Designing a nanobody against a Thiohalocapsa ATP-binding protein

A phenylalanine sits on one of the helices of our target, an ATP-binding protein from Thiohalocapsa. Leucines and a valine extend it into a hydrophobic patch, with a histidine and several acidic residues nearby.

The target sequence: MQRAEIDFTSDPDNTAWHGLIEQRLIPLARGAGFDELVLFGLQLALVEAVNNIIEHAYDMARGQPIAISGECAADALRYRLRDRGQPMPLPLPPGAPAAPDASGGRGWQIIRAGFPDVSYTRRDDINLLTLSRPVPEKP

The starting nanobody: EVQLVESGGGLVQAGGSLGLSCSASGLFFKFYVTGWYRQAPGKQREFVARIEPLGTTNYADTVKGRFTISRDNAKNTVYLQMNSLKPEDTAVYYCSSPRSPRLTYWGQGTLVTVSS

Computed backbone of the complex, before any changes:
Amino acid sequence: MQRAEIDFTSDPDNTAWHGLIEQRLIPLARGAGFDELVLFGLQLALVEAVNNIIEHAYDMARGQPIAISGECAADALRYRLRDRGQPMPLPLPPGAPAAPDASGGRGWQIIRAGFPDVSYTRRDDINLLTLSRPVPEKP
Amino acid sequence: EVQLVESGGGLVQAGGSLGLSCSASGLFFKFYVTGWYRQAPGKQREFVARIEPLGTTNYADTVKGRFTISRDNAKNTVYLQMNSLKPEDTAVYYCSSPRSPRLTYWGQGTLVTVSS
């Protein structure tokens, strides 16, 4: 089982964490055999999930902790995102297409396109968002 | 800090061509919808073109077939190639990238003047 993790703080204006995702988390998915177009879709989904944490959980506040761990098991790729912000509103959006010019609903569409299995729990003031997808099957 | 900087504006005769570019710091264009807007004196700002992270492009009807938006992710730069320019294309052109519904970044603008 391969693993990866990153820790950083929220920054609505800084893009340093985009680089951490690309350099530390995406290689895990590449090792699982996904092609480059799918890998970019997974990267977009992780970026959108972090932006949801910054915008919603932290209400655009800077300097708040965000941690992402990834693991690739024999059958599934999984990333777990943790924050200490406000609880996520439930139920989670279904990811249906929003209006063409809407930016809010499009984010969950991107997340669910990258990871069909999404779960959320909150314990001890920590939000835990789990994003999972099956690894590619062998021929 | 996010900054968008447009360049390439200037004076051009009708029927001519001009290329605009928008460079970013603090924001990676490959992850966000980025577009061009323009504002003529005394008019409201209007949409010109946009490019999505996966490469889909959209254009205002008034510029379709004449303008082309493109992106170079390695240079973190978005371009607007403007052909068959008309005097009504005269405006300040702005690069814009909506980071989220609550946060849209704008450049300072570059003036394009199309003389008859």

Each chain is numbered sequentially, with no antibody scheme. Every structure and effect here comes from computer prediction, and none is measured.

At the start, the nanobody's CDR1 lies against target His18 and the patch of Phe40, Leu44 and Val47, which CDR2 also touches. CDR3 reaches target Pro12, Asn51, Glu55, Asp59 and Met60. Each mutant is built on the best design so far and compared with it.

1. F28P+P101S is predicted to bind more tightly and becomes the best design so far. In CDR1, Pro28 packs against target Thr15 and His18 as phenylalanine did, while Ser101 in CDR3 makes no lasting contact. The backbone of binder Gly26 gains a hydrogen bond to Thr15, though binder Glu52 loses its salt bridge to target Arg106. Proline may help shape CDR1, but either substitution could be responsible.

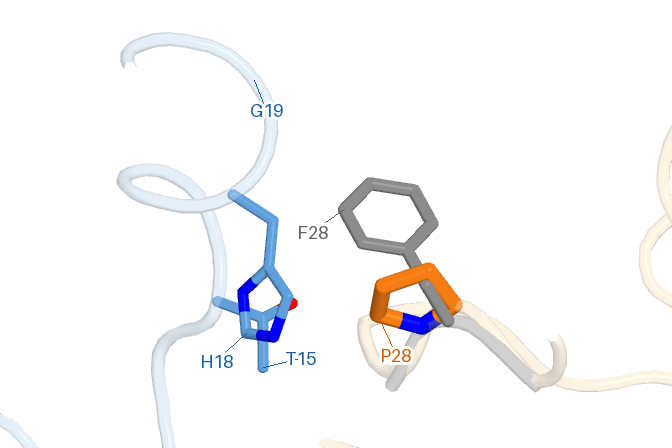
F28P beside target Thr15, His18 and Gly19, with the old side chain gray, the new one orange and the target's residues blue. Throughout, dashed lines are the polar contacts of just the one model drawn; the text counts only contacts that most of the models share.

2. F31W+L103N is expected to hurt badly. Trp31 stays on the target's hydrophobic patch but loses Val47, and polar Asn103 keeps target Met60 while losing Pro12. Both substitutions give up nonpolar packing, which plausibly explains the decline.

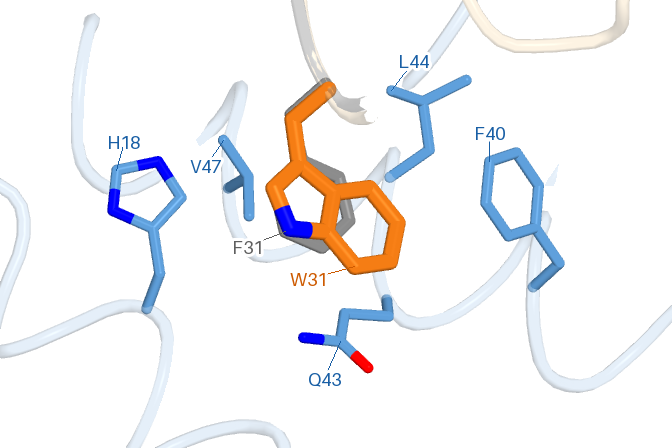
F31W among target His18, Phe40, Gln43, Leu44 and Val47.

3. With K30E+F31G+R99Y, predicted binding is far weaker. No reliable pose emerges, so we can only reason from what is removed. Lys30 forms a salt bridge with target Glu22, which a glutamate would likely repel. Phe31 covers the patch, and Arg99 hydrogen-bonds to target Asn51 and the Pro12 backbone.

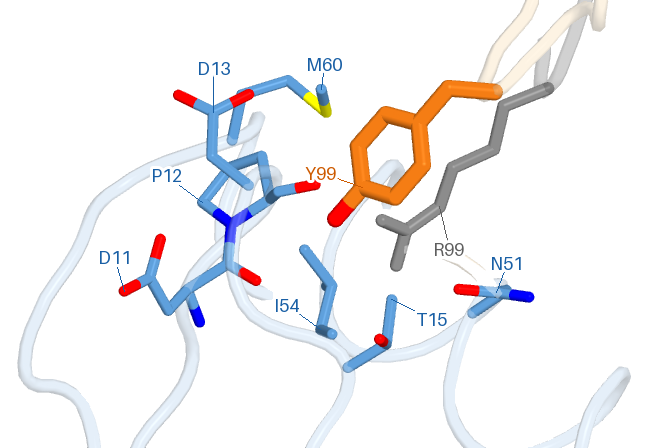
R99Y laid onto the earlier pose, near target Pro12, Asp13 and Asn51.

4. L27V+Y32K is predicted to bind more weakly. Position 27 has little contact either way, but Tyr32 packs on target His18 and hydrogen-bonds to both His18 and Asn51. Lys32 keeps none of this, the nanobody shifts, and its Arg99 also lets go of Asn51. Losing the tyrosine is the likelier cause.

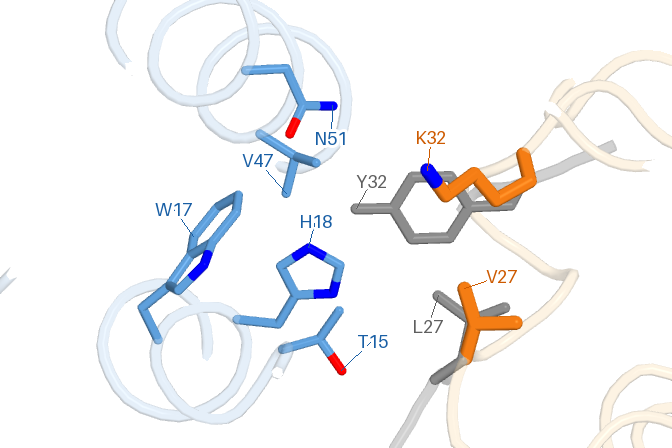
Y32K and L27V with target Thr15, His18, Val47 and Asn51.

5. F29L+K30R+F31L is expected to help greatly, and we carry it forward. Position 29 has no stable contact before or after, and Arg30 preserves the salt bridge to target Glu22. Leu31 packs on target Phe40, Gln43 and Leu44, while binder Tyr32 picks up Val47, which Phe31 had touched. Perhaps the smaller leucine lets its neighbor settle in, although the contacts alone hardly explain so large a gain.

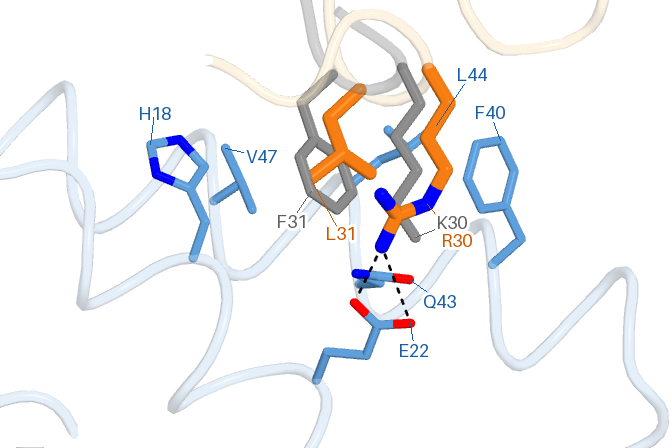
F31L and K30R facing target Glu22, Phe40, Gln43 and Leu44.

6. S101H+R102G is predicted to bind much more weakly. In the best design so far, Ser101 now hydrogen-bonds to target Glu55. Arg102 bonds to the Glu55 backbone, packs on Glu55 and Met60, and forms a salt bridge with Asp59. The mutant trades all this for His101 resting against target His56, apparently a poor exchange on an acidic surface.

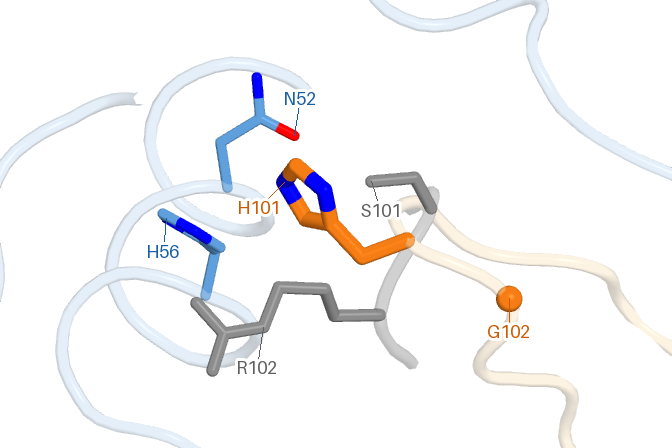
S101H and R102G near target Asn52 and His56, with the old binder laid onto the new pose.

7. For R30H+L54G+S101T, we again expect a large loss. Thr101 retains the hydrogen bond to target Glu55, so suspicion falls on the other substitutions. His30, shorter and mostly uncharged, loses the salt bridge to target Glu22, and Gly54 in CDR2 only grazes Phe40, where leucine had packed.

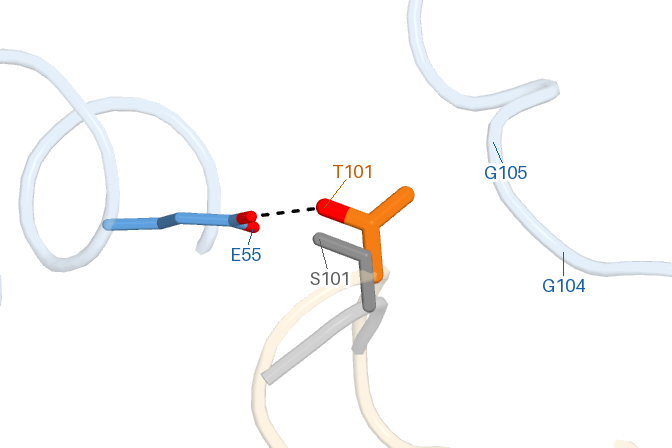
S101T beside target Glu55, Gly104 and Gly105.

8. P28L+S100A+L103F is expected to hurt severely. Leu28 loses proline's contact with target His18, Ala100 lacks the hydroxyl that bonded to Glu55, and Phe103 exchanges Pro12 for Glu55 while keeping Met60. The nanobody moves, and Ala100 finds target Asn52 and the Gly107 backbone, but these new contacts do not seem to compensate.

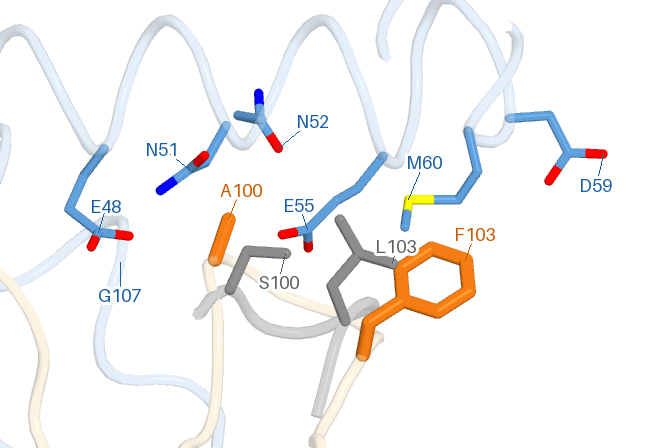
S100A and L103F near target Asn52, Glu55, Met60 and Gly107, with the old binder laid onto the new pose.

9. Predicted binding falls sharply with L31Y+Y32L+R99N. There is no trustworthy pose to inspect. Leu32 cannot offer tyrosine's hydrogen bonds, and Asn99 is probably too short to span target Pro12 and Asn51, so both of the binder's links to Asn51 are at risk.

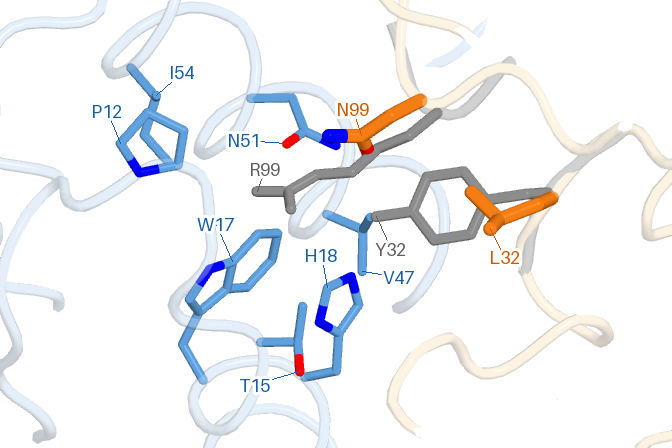
R99N and Y32L laid onto the earlier pose, near target Pro12, His18 and Asn51.

10. R30S+R102H+L103F is predicted to bind far more weakly. Ser30 loses the salt bridge to target Glu22, and His102 stays against Glu55 but loses the one to Asp59. Phe103 keeps only target Met60, and in the shifted pose binder Ser101 releases Glu55. Long, positive side chains seem better suited to these acidic residues.

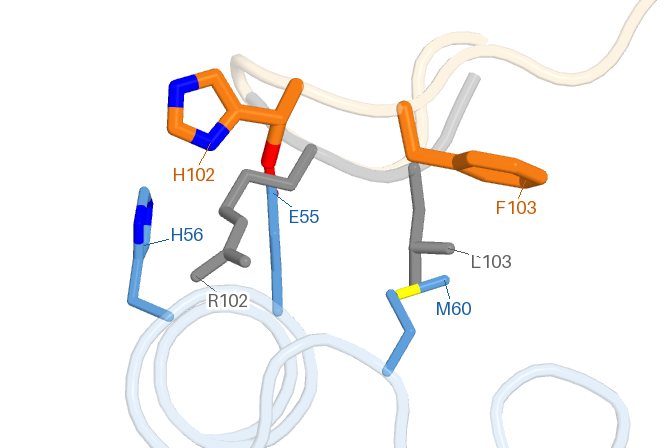
R102H and L103F near target Glu55, His56 and Met60, with the old binder laid onto the new pose.

11. G26E+R30K+L54F is predicted to bind more tightly, making it the best design so far. Glu26 keeps the backbone hydrogen bond to target Thr15. The restored Lys30 holds Glu22 and also packs on Phe40. Where Leu54 touched only target Phe40, Phe54 reaches Leu37 and Leu44 too. Fuller coverage of the patch is a reasonable explanation, though no substitution is tested alone.

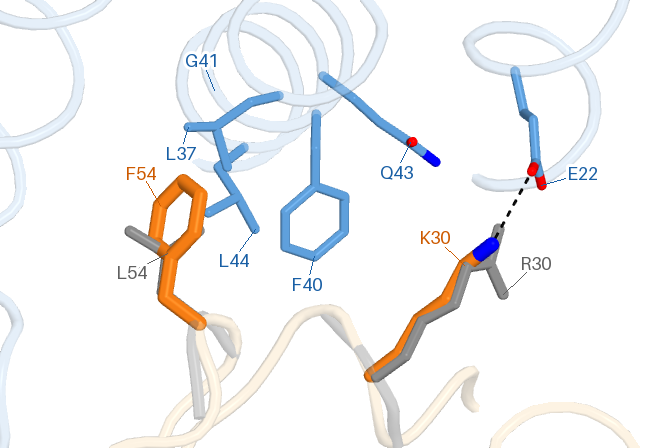
L54F and R30K against target Glu22, Leu37, Phe40 and Leu44.

12. Y32L+R50M+R102G is expected to hurt considerably. The prediction cannot place this mutant with confidence. Arg50 in CDR2 only brushes target Asp101, so the more likely causes are losing Tyr32 from target His18 and Asn51, and Arg102 from Glu55 and Asp59.

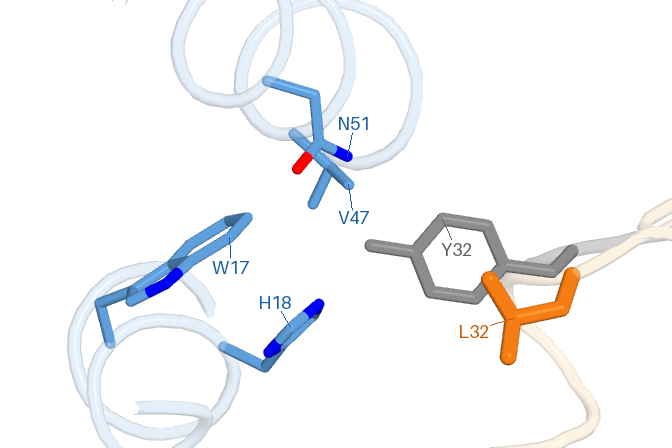
Y32L laid onto the earlier pose, among target Trp17, His18, Val47 and Asn51.

13. Y32R+R102F, too, is predicted to bind much more weakly. Again the pose is uncertain. Both side chains remain large, but arginine lacks tyrosine's aromatic ring for target His18 and Val47, and phenylalanine has no charge for Asp59. Size alone appears insufficient.

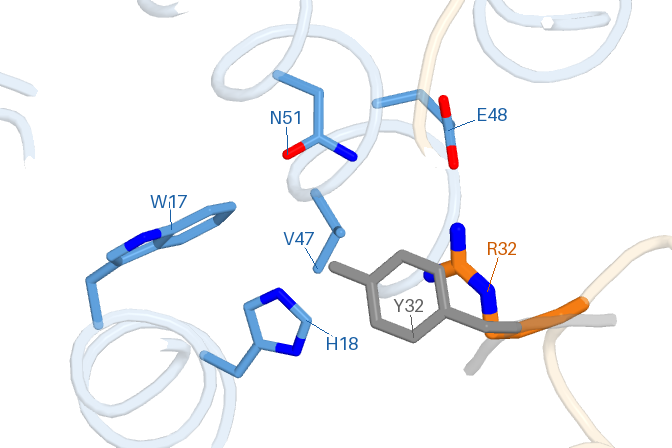
Y32R with target His18, Val47, Glu48 and Asn51.

14. P28W+S101A+L103H brings a steep drop in expected binding. Trp28 extends from target His18 to Gly19 and Glu22, but CDR3 loosens. Ala101 cannot hydrogen-bond to target Glu55, His103 loses Pro12, and binder Arg102 stops packing on Glu55 and Met60. Those losses may outweigh the added contact, or tryptophan may itself distort CDR1.

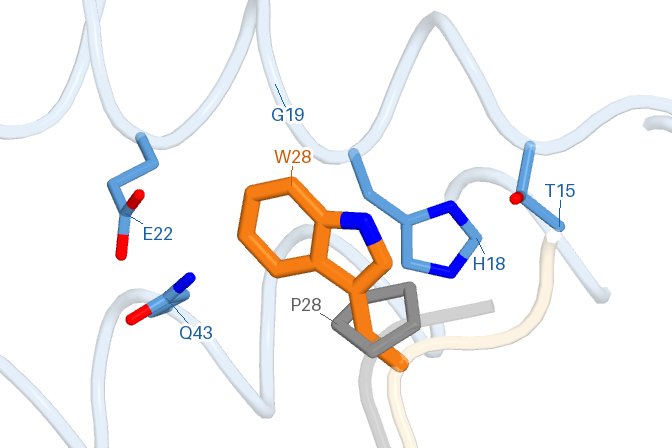
P28W beside target His18, Gly19 and Glu22.

15. L31Y+S101P is expected to hurt substantially. Tyr31 keeps leucine's contacts, which by now include target His18, and adds Val47 plus hydrogen bonds to Glu22 and Gln43. Pro101, meanwhile, forfeits the hydrogen bond to target Glu55. That loss or crowding by the ring could be the cause, but extra contacts clearly do not guarantee a better prediction.

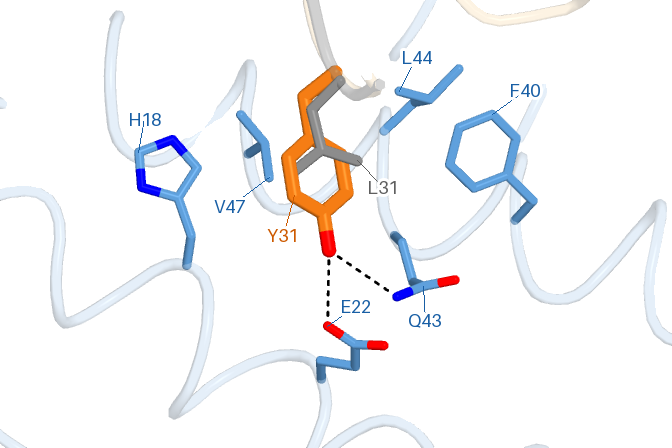
L31Y among target His18, Glu22, Phe40, Gln43 and Val47.

16. With P28K+L31F+F54L, the nanobody is predicted to bind far more weakly. Lys28 loses touch with target His18, and Leu54 gives up Leu37. Phe31 meets the same target residues as leucine, so its ring adds no reach. The result fits a preference for leucine at 31 and phenylalanine at 54, though losing Pro28 may contribute too.

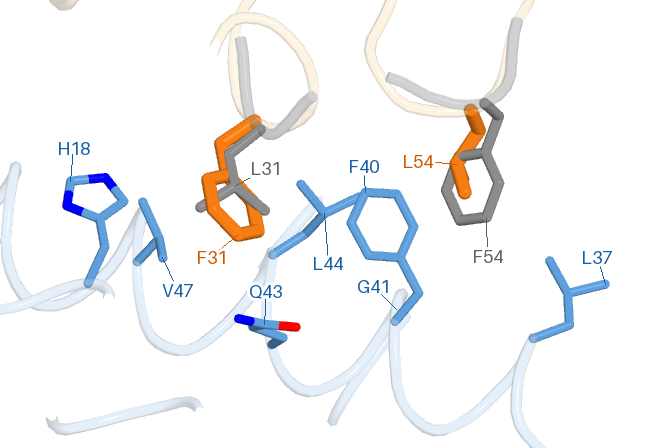
L31F and F54L against target His18, Leu37, Phe40 and Leu44.

The best design overall is mutant 11, which differs from the start by G26E+F28P+F29L+F31L+L54F+P101S. It has a confidently modelled interface and is predicted to bind much more tightly than the starting nanobody.

Its sequence: EVQLVESGGGLVQAGGSLGLSCSASELPLKLYVTGWYRQAPGKQREFVARIEPFGTTNYADTVKGRFTISRDNAKNTVYLQMNSLKPEDTAVYYCSSPRSSRLTYWGQGTLVTVSS

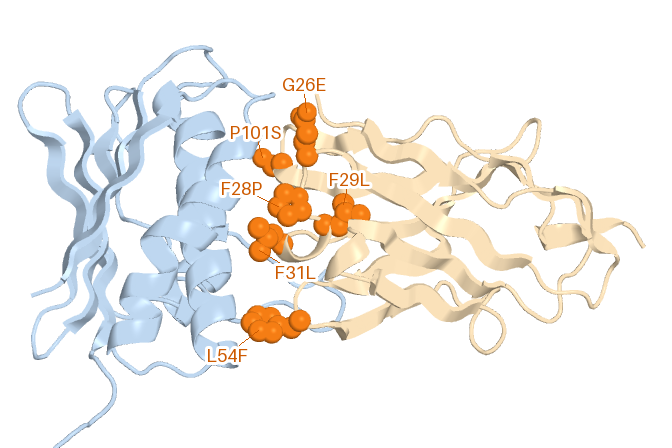
The final complex, with the target pale blue, the binder pale orange and side chains that differ from the start as orange spheres.

So what does this target want? Every mutant combines substitutions, so the preferences at individual positions are inferences. On the target's hydrophobic patch, the predictions favor leucine at binder position 31 and phenylalanine at 54, with Pro53 alongside. They favor Pro28 against target His18, and Tyr32 linking His18, Val47 and Asn51. Binder Arg99 joins target Asn51 to the Pro12 backbone, while Leu103 packs on Pro12 and Met60.

At the target's acidic residues, the predictions favor lysine or arginine at binder position 30 for Glu22, a small hydroxyl side chain such as Ser101 for Glu55, and Arg102 for Asp59. They argue against giving up those salt bridges, replacing Tyr32 or Arg99, returning an aromatic ring to 31, shrinking 54, or putting polar or aromatic residues at 103.